Mutational analysis of a nanobody against bacterial thioredoxin

Target, bacterial thioredoxin: MKDVTDETFAAEVLQSEIPVVVDFWAPWCGPCRMVAPVLAELATQYEGRVKIVKVNSDENPGVVGDYGIVSIPTLNIYSGGELVKQVIGARPKAAYAQEIEALLSA

Starting nanobody, numbered sequentially rather than by an antibody scheme: EVQLVESGGGLVQPGRSLTLSCAASGFTGPIDAMGWYRQAPGKQRELVAAIYGGSTKYADSVKGRFTISRDNAKNSIYLQMNSLRPEDTALYYCAAAASRPFDTRFYWGQGTQVTVSS

Structure prediction before any mutation:
């Protein structure tokens, strides 16, 4: 999964032609480590239809503040430059897949 | 209740030093990380320094000039700021991250102003 920063967020996420799932994480976050392999599987499964990226929250406080991220892991889902869904906390793969499928069916 | 209280800010001339302090209270479990962030007018908040486990991390712009430290007995962190520059002018925030079963939550102080001007 690609690292996105305060400087690259607009280009990589807001200007993307396909929906983007953004994983807000940090290296010291235990629940984030549990979710990482699940998101890697989903990135492969949805390649070409959904872009899954990650933002290191302690290095990128700008976007963290802009989107009101108060805990991690948090997944923000963007479509057409708009935040359309936020999933807070570590969830099973099926829960994340359900949100992606709902997005693609809309 | 969780509180982070910063102190030590002020107005100083370029080349001078300041020490910021942050006292943490009200945490009932382990603190995964603590650190300092700053926000200048019209700019986004940026990481200055963080301490987690046995590691420290610094923004490139402050390496060699700033040092983060922790006093476990006082449940406090400090930022020693040497060779201050006008570009260091900002509101400096203490931050902490604490574990919960399915996430890690951020906590922020109210900030202490540092102004570097001749």
């Amino acid at each position: 999964m690609k690292d996105v920063t305060d400087e690259t967020f607009a280009a990589e996420v807001l200007q993307s032609e396909i929906p983007v799932v953004v994983d807000f994480w940090a290296p010291w976050c235990g629940p984030c480590r549990m979710v990482a392999p699940v998101l890697a599987e989903l990135a492969t499964q949805y390649e070409g239809r959904v872009k899954i990226v990650k933002v290191n929250s302690d290095e990128n406080p700008g976007v963290v503040g802009d989107y009101g991220i108060v805990s991690i892991p948090t997944l923000n889902i963007y479509s057409g430059g708009e935040l359309v869904k936020q999933v807070i906390g570590a969830r099973p793969k099926a829960a994340y897949a359900q949100e992606i499928e709902a997005l693609l069916s809309a | 209740e969780v509180q982070l209280v910063e102190s030590g800010g002020g107005l100083v001339q370029p080349g001078r030093s300041l020490t910021l302090s942050c006292a943490a209270s009200g945490f009932t479990g382990p603190i995964d990380a603590m650190g300092w962030y700053r926000q200048a007018p019209g700019k986004q908040r940026e990481l200055v320094a963080a301490i987690y486990g046995g590691s420290t991390k610094y923004a490139d712009s402050v390496k060699g000039r700033f040092t983060i430290s922790r006093d476990n007995a006082k449940n406090s962190i400090y930022l020693q700021m040497n060779s201050l520059r006008p570009e260091d002018t900002a509101l400096y925030y203490c931050a902490a991250a604490a574990s919960r079963p399915f996430d890690t939550r951020f906590y922020w102080g109210q900030g202490t102003q540092v102004t570097v001007s001749s």

All structures and binding outcomes here come from computation, not from experiment.

(1) F106L, in CDR3, gives a far better predicted binder than the starting design. F106 lies against target W28, S57, I69, V70 and I72. Leucine packs on just V70 and I72 and keeps the main-chain hydrogen bond with V70. Binder R105 gains a hydrogen bond to the backbone of target V70, and framework Q44 meets target D6. The smaller side chain may let CDR3 settle more closely along the target's V70–I72 loop. This mutant becomes the template, the base for further mutations.

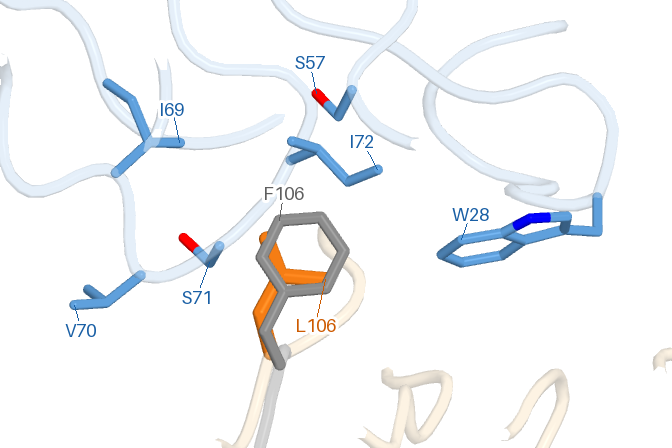
F106L beside target W28, S57 and I69 to I72, with the old side chain gray, the new one orange and target residues blue. Dashes in these pictures mark polar contacts in a single prediction; the text follows the consensus of the predictions, so the two can differ.

(2) The K57D+F102Y+D103T+L106W mutant is a far poorer predicted binder than the template. It has no reliable pose, so its contacts are unknown. In the template, CDR2 residue K57 forms a salt bridge with target E59, which aspartate would be expected to repel, and tryptophan restores bulk at binder position 106. Either could matter, but neither is isolated.

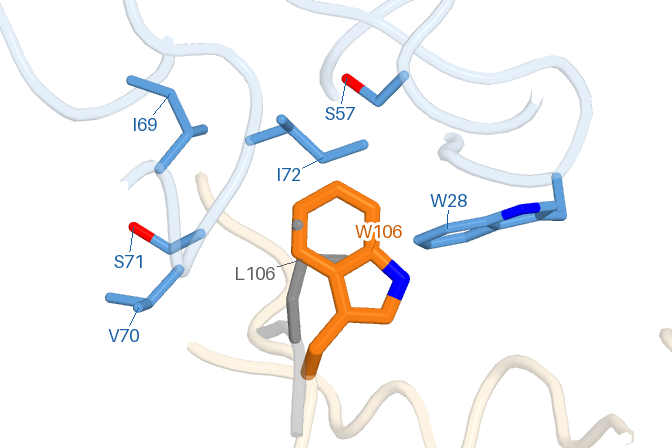
L106W beside target W28, S57, V70 and I72.

(3) D103F, in CDR3, yields a much poorer predicted binder. Aspartate both touches and hydrogen-bonds to target S71. Phenylalanine keeps the contact but cannot make the bond, while binder L106 gains packing on target W28. The rigid ring apparently offers too little in exchange for the polar interaction.

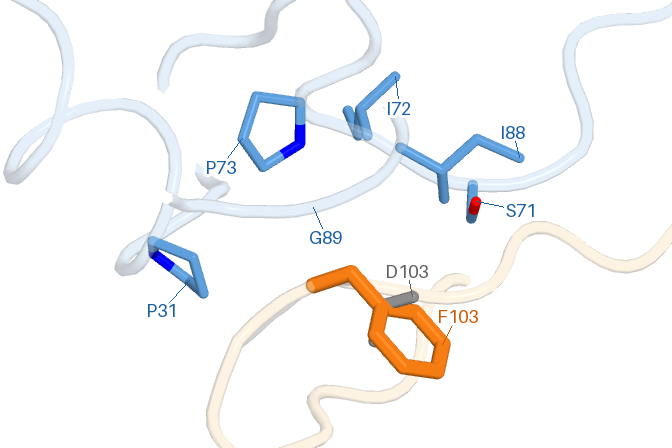
D103F near target P31, S71, P73 and G89.

(4) With D32P+F102G+T104E+R105K, the nanobody is a far poorer predicted binder and cannot be placed confidently on the target. Template T104 rests on target W28 and pairs backbones with target I72, while binder F102 and R105 bond to the backbones of target A90 and V70, respectively. A charge beside W28 and a flexible glycine in CDR3 might unsettle this arrangement, although the individual effects are unresolved.

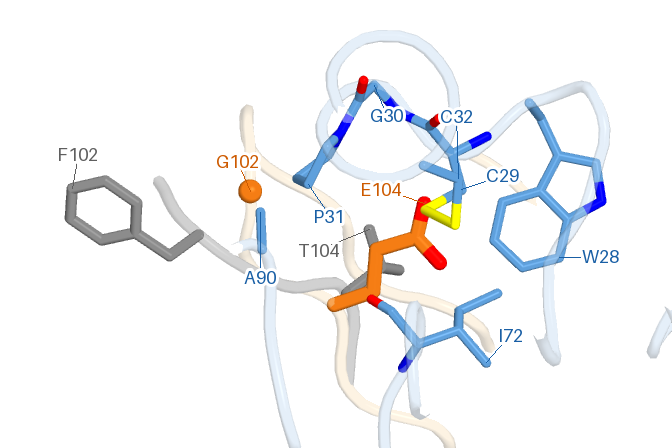
T104E+F102G, laid onto the template's pose, near target W28, C29, I72 and A90.

(5) A97Y, at the base of CDR3, makes a much poorer predicted binder. Tyrosine contacts target W28, as alanine does, but binder Q44 no longer packs against target D6, nor binder D103 against target S71. These losses suggest that the large ring fits beside W28 only by displacing other parts of the interface.

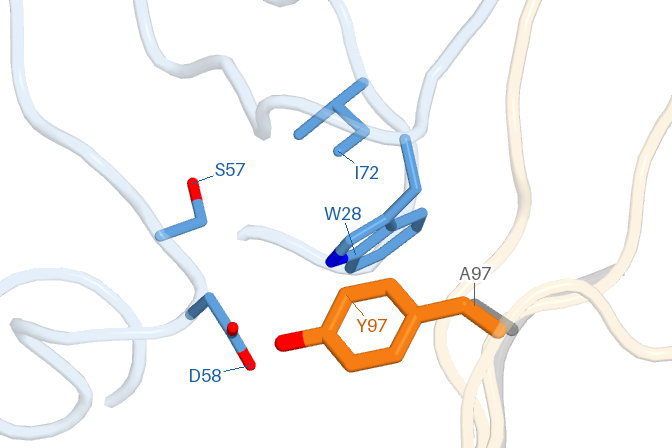
A97Y with target W28, S57, D58 and I72.

(6) D32P+Y52E+F102I+D103A is a far poorer predicted binder. CDR2 position 52 loses its packing on target W28, and CDR1 position 32 its marginal contact there. A103 gives up the hydrogen bond to target S71 and only grazes target P31, I72, P73 and G89, whereas I102 retains the backbone bond to target A90. The pose shifts: framework Y37 leaves target D58 and P61, and binder Q44 and R45 form hydrogen bonds with target N60 and D58, respectively. Removing an aromatic neighbor of W28 is one plausible contributor.

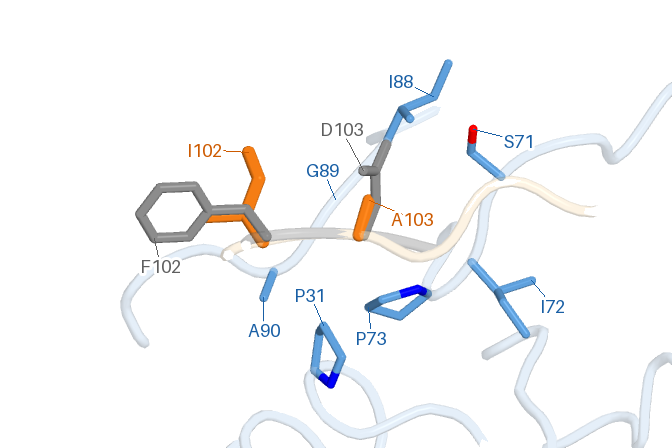
D103A+F102I near target P31, S71, P73, G89 and A90.

(7) S55T+R100E+D103L+T104V is a better predicted binder. In CDR3, L103 trades the hydrogen bond to target S71 for packing across S71 and G89. V104, similar in shape to threonine but nonpolar, keeps the contact with target W28 and the backbone bond to I72, and also reaches C29. Binder position 55 stays off the interface, position 100 loses its faint contact with target P31 and S71, and R105 loses its bond to target V70. Broader hydrophobic contact probably explains the gain, though no single mutation can be credited. All four are carried into the new template.

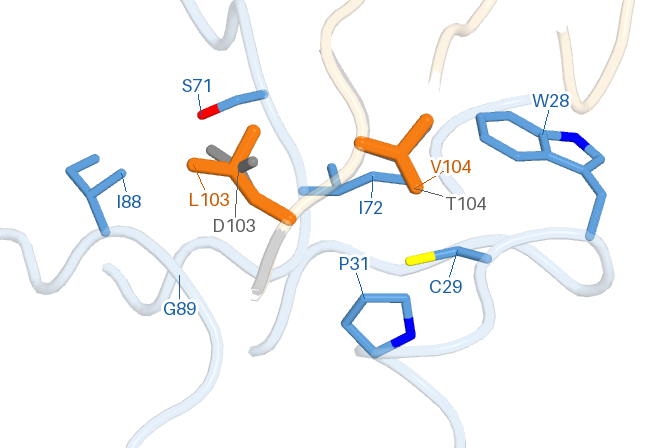
T104V+D103L against target W28, C29, S71, I72 and G89.

(8) Y52F, in CDR2, produces a far poorer predicted binder than the new template. The mutation removes only a hydroxyl group. The ring still lies on target W28, and binder L106 gains contact with target I72, so the contacts do not account for the decline.

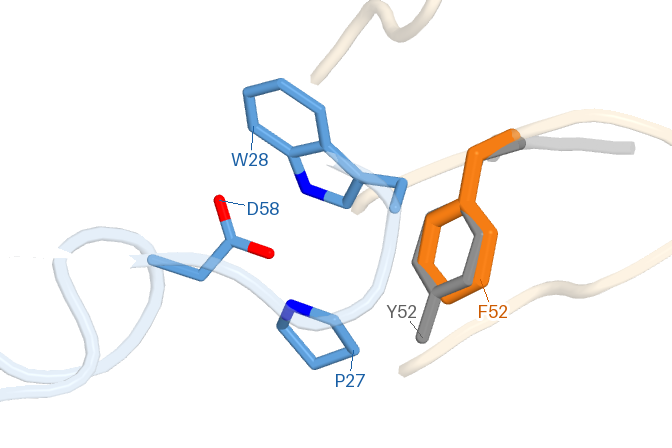
Y52F beside target P27, W28 and D58.

(9) The Y52G+L103M+V104A+R105E mutant is a much poorer predicted binder, with no dependable model of the complex. Glycine removes the ring that covers target W28 in the template, and alanine shortens the side chain that meets target W28 and C29. Lost packing is a likely cause, but it cannot be separated from the methionine at binder position 103 or the charge reversal at 105.

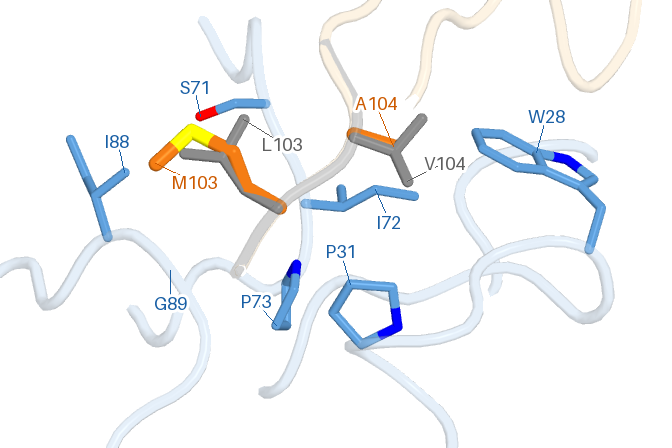
L103M+V104A near target W28, S71, I72 and G89.

(10) A33G, in CDR1, leaves the nanobody a far poorer predicted binder. Alanine sits against target W28, whereas glycine makes no lasting contact, and framework Y37 loses its hydrogen bond to the backbone of target D58. The methyl group may both fill a small space beside the indole ring and restrain the binder's backbone.

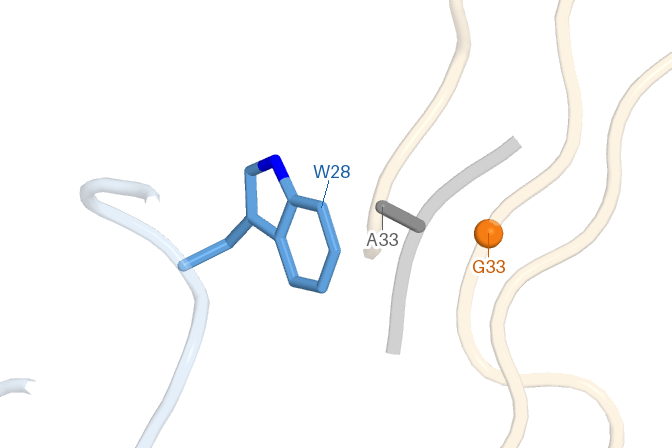
A33G next to target W28.

(11) A97F results in a much poorer predicted binder. Phenylalanine maintains alanine's contact with target W28, and binder L106 adds packing on target S71 and I72. No lost contact explains the outcome, but its resemblance to that of A97Y suggests that an aromatic ring is too large here.

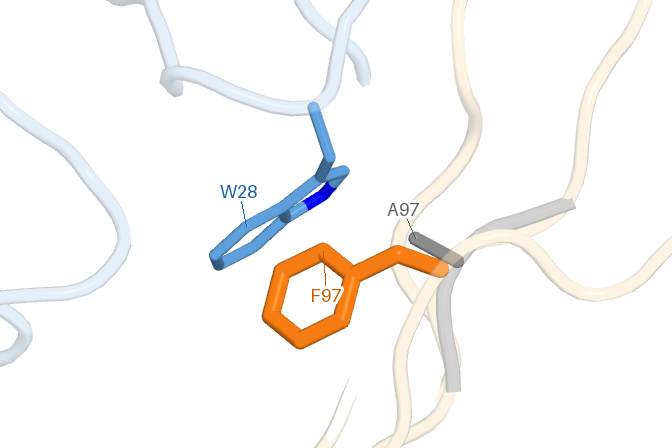
A97F next to target W28.

(12) L103F is a poorer predicted binder. Leucine spans target S71 and G89, while phenylalanine touches only S71. Taken with D103F, this implies that hydrophobicity alone is not enough at this position, and that a branched aliphatic chain fits the surface better than a flat ring.

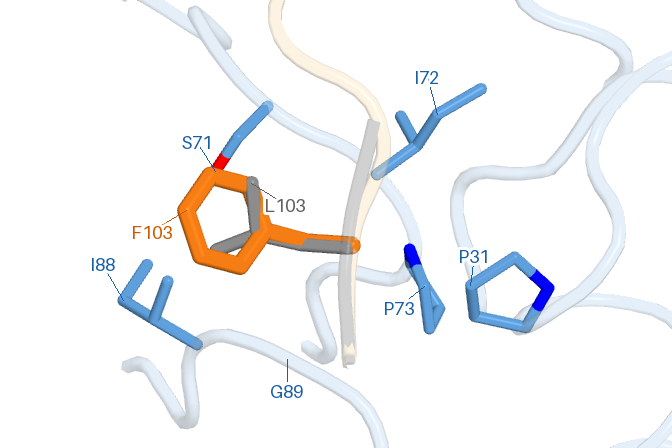
L103F near target P31, S71, P73 and G89.

(13) D32N+T55S+L103N+L106F gives a far poorer predicted binder. N103 recovers a hydrogen bond to target S71 but lacks leucine's contact with G89. F106 extends the packing on target W28 and V70 to S57 and I72, while contacts at binder positions 32 and 55 are unchanged. The result agrees with the first mutant, in which phenylalanine touches more of the target yet is less favorable than leucine, although N103 may share responsibility here.

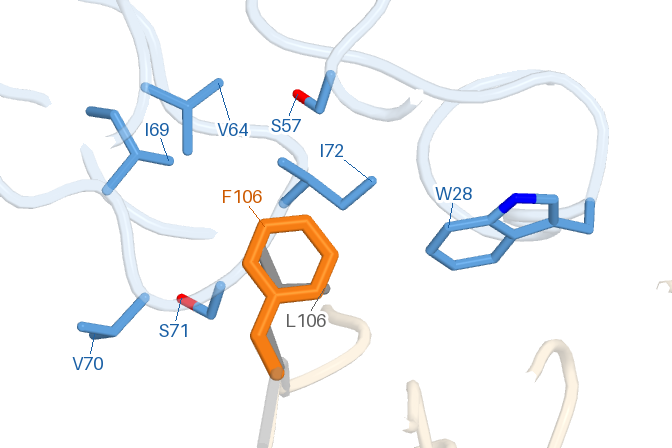
L106F among target W28, S57, V70 and I72.

(14) A97V makes the nanobody a much poorer predicted binder. Valine still touches target W28, but binder A33 and Y52 both lose their hold on that residue, and the bond from binder Y37 to target D58 disappears. Even this modest added bulk appears to wedge W28 away from its other partners.

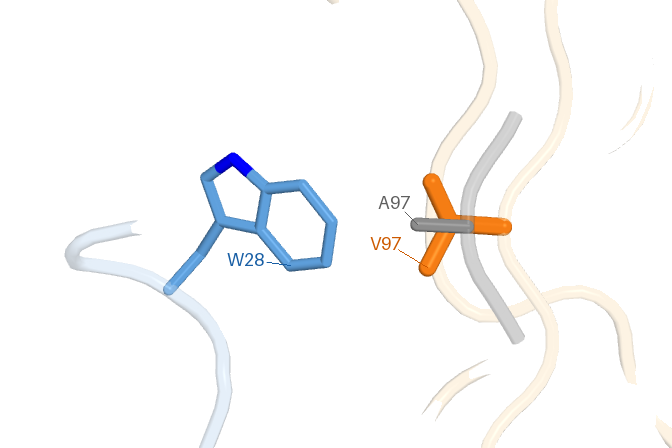
A97V next to target W28.

(15) G29F+E100G+L103N+V104T is a far poorer predicted binder. CDR1 position 29 remains out of steady contact, and binder G100 only brushes target P31. N103 hydrogen-bonds to target S71 but loses leucine's packing on S71 and G89. T104 preserves valine's contacts while placing a hydroxyl near target W28 and C29. The return to polar residues at 103 and 104 may undo the gain of mutant 7, though the other mutations could also alter the loops.

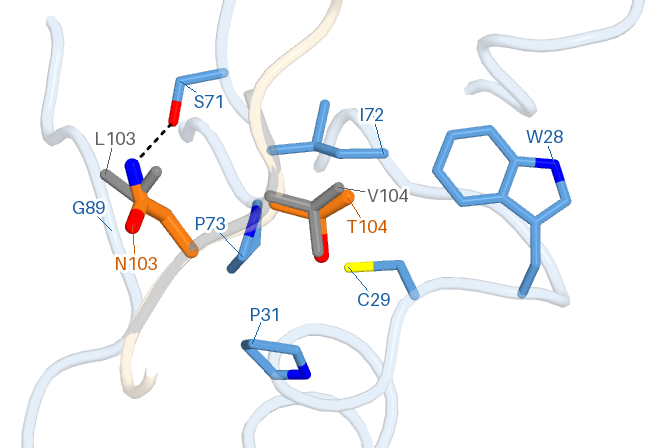
V104T+L103N near target W28, C29, S71, I72 and G89.

(16) With V104W, the design is a much poorer predicted binder. Tryptophan retains the contacts with target W28 and C29 and the backbone bond to I72, and extends to P31. Binder F102 and L106 also gain packing on target A90 and I72, respectively. However, the nanobody changes position: its Y37 separates from target D58 and P61, and its K57 loses the salt bridge to target E59. The large side chain seems to gain local contact at the expense of the other side of the interface.

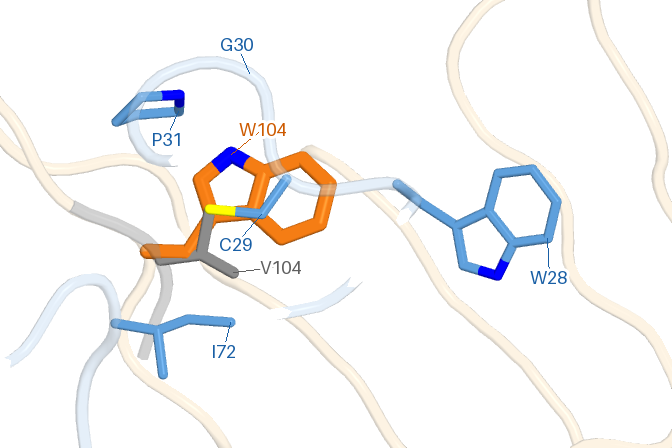
V104W beside target W28, C29, P31 and I72.

(17) A97G yields a better predicted binder. Unlike alanine, glycine hardly reaches target W28, but binder D32 now packs against that residue and binder L106 against target I72. Removing the methyl group plausibly lets W28 sit closer to the surrounding loops, consistent with the results for tyrosine, phenylalanine and valine. This mutant becomes the template.

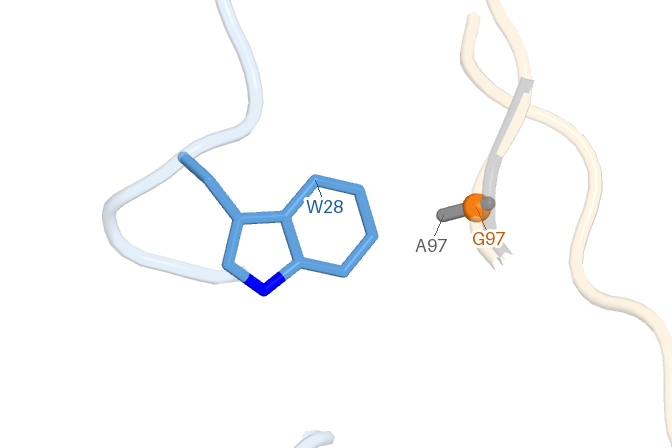
A97G next to target W28.

(18) G97L is a far poorer predicted binder, and the template keeps glycine. The modelled pose is too uncertain to assign contacts. Leucine presumably occupies the room that glycine leaves for target W28, in line with the other large residues at this position.

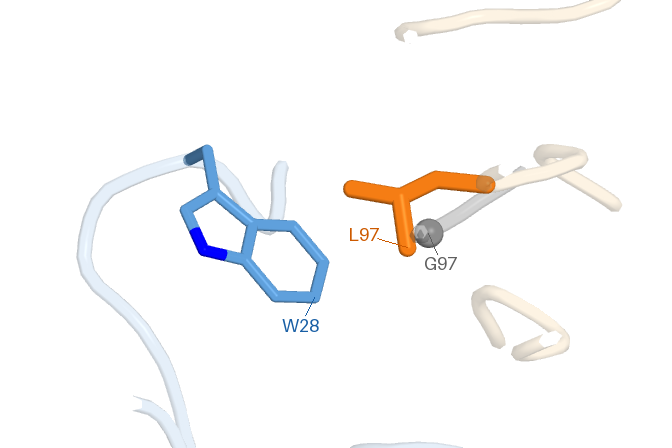
G97L next to target W28.

The best design is mutant 17, which carries S55T+A97G+R100E+D103L+T104V+F106L. It is a far better predicted binder than the starting nanobody, and its interface is modelled with confidence.

Final sequence: EVQLVESGGGLVQPGRSLTLSCAASGFTGPIDAMGWYRQAPGKQRELVAAIYGGTTKYADSVKGRFTISRDNAKNSIYLQMNSLRPEDTALYYCAAGASEPFLVRLYWGQGTQVTVSS

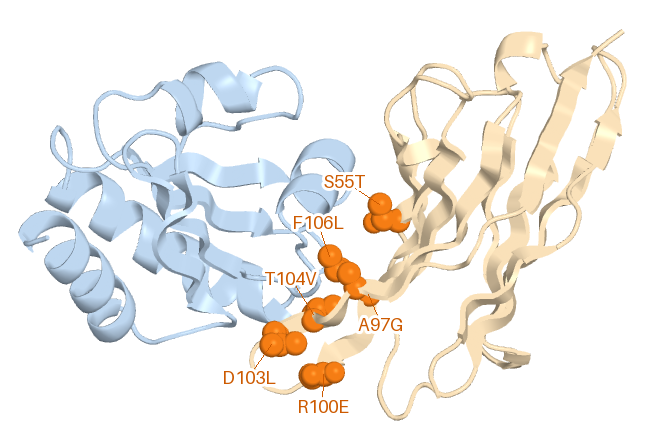
The final complex, with the target pale blue, the binder pale orange and the side chains that differ from the start as orange spheres.

Overall, the predictions favor a binder that surrounds target W28 without crowding it. Binder D32, A33, Y52, V104 and L106 supply this enclosure. Alanine is preferred to glycine at 33 and tyrosine to phenylalanine at 52, while position 97 does best with no side chain. CDR3 is anchored by main-chain hydrogen bonds from F102, V104 and L106 to target A90, I72 and V70, respectively. Medium-sized aliphatic residues suit this stretch: leucine at 106 and, on evidence mostly from combined mutations, leucine at 103 and valine at 104.

The models also favor keeping a second patch intact, in which framework Y37, R45 and L47 cover target D58 and P61, Y37 bonds to the D58 backbone, and the positive charge of binder K57 pairs with target E59. They disfavor anything larger than alanine at binder position 97, the aromatic residues tried at 103, 104 and 106, and mutations that add local contacts while pulling this second patch apart.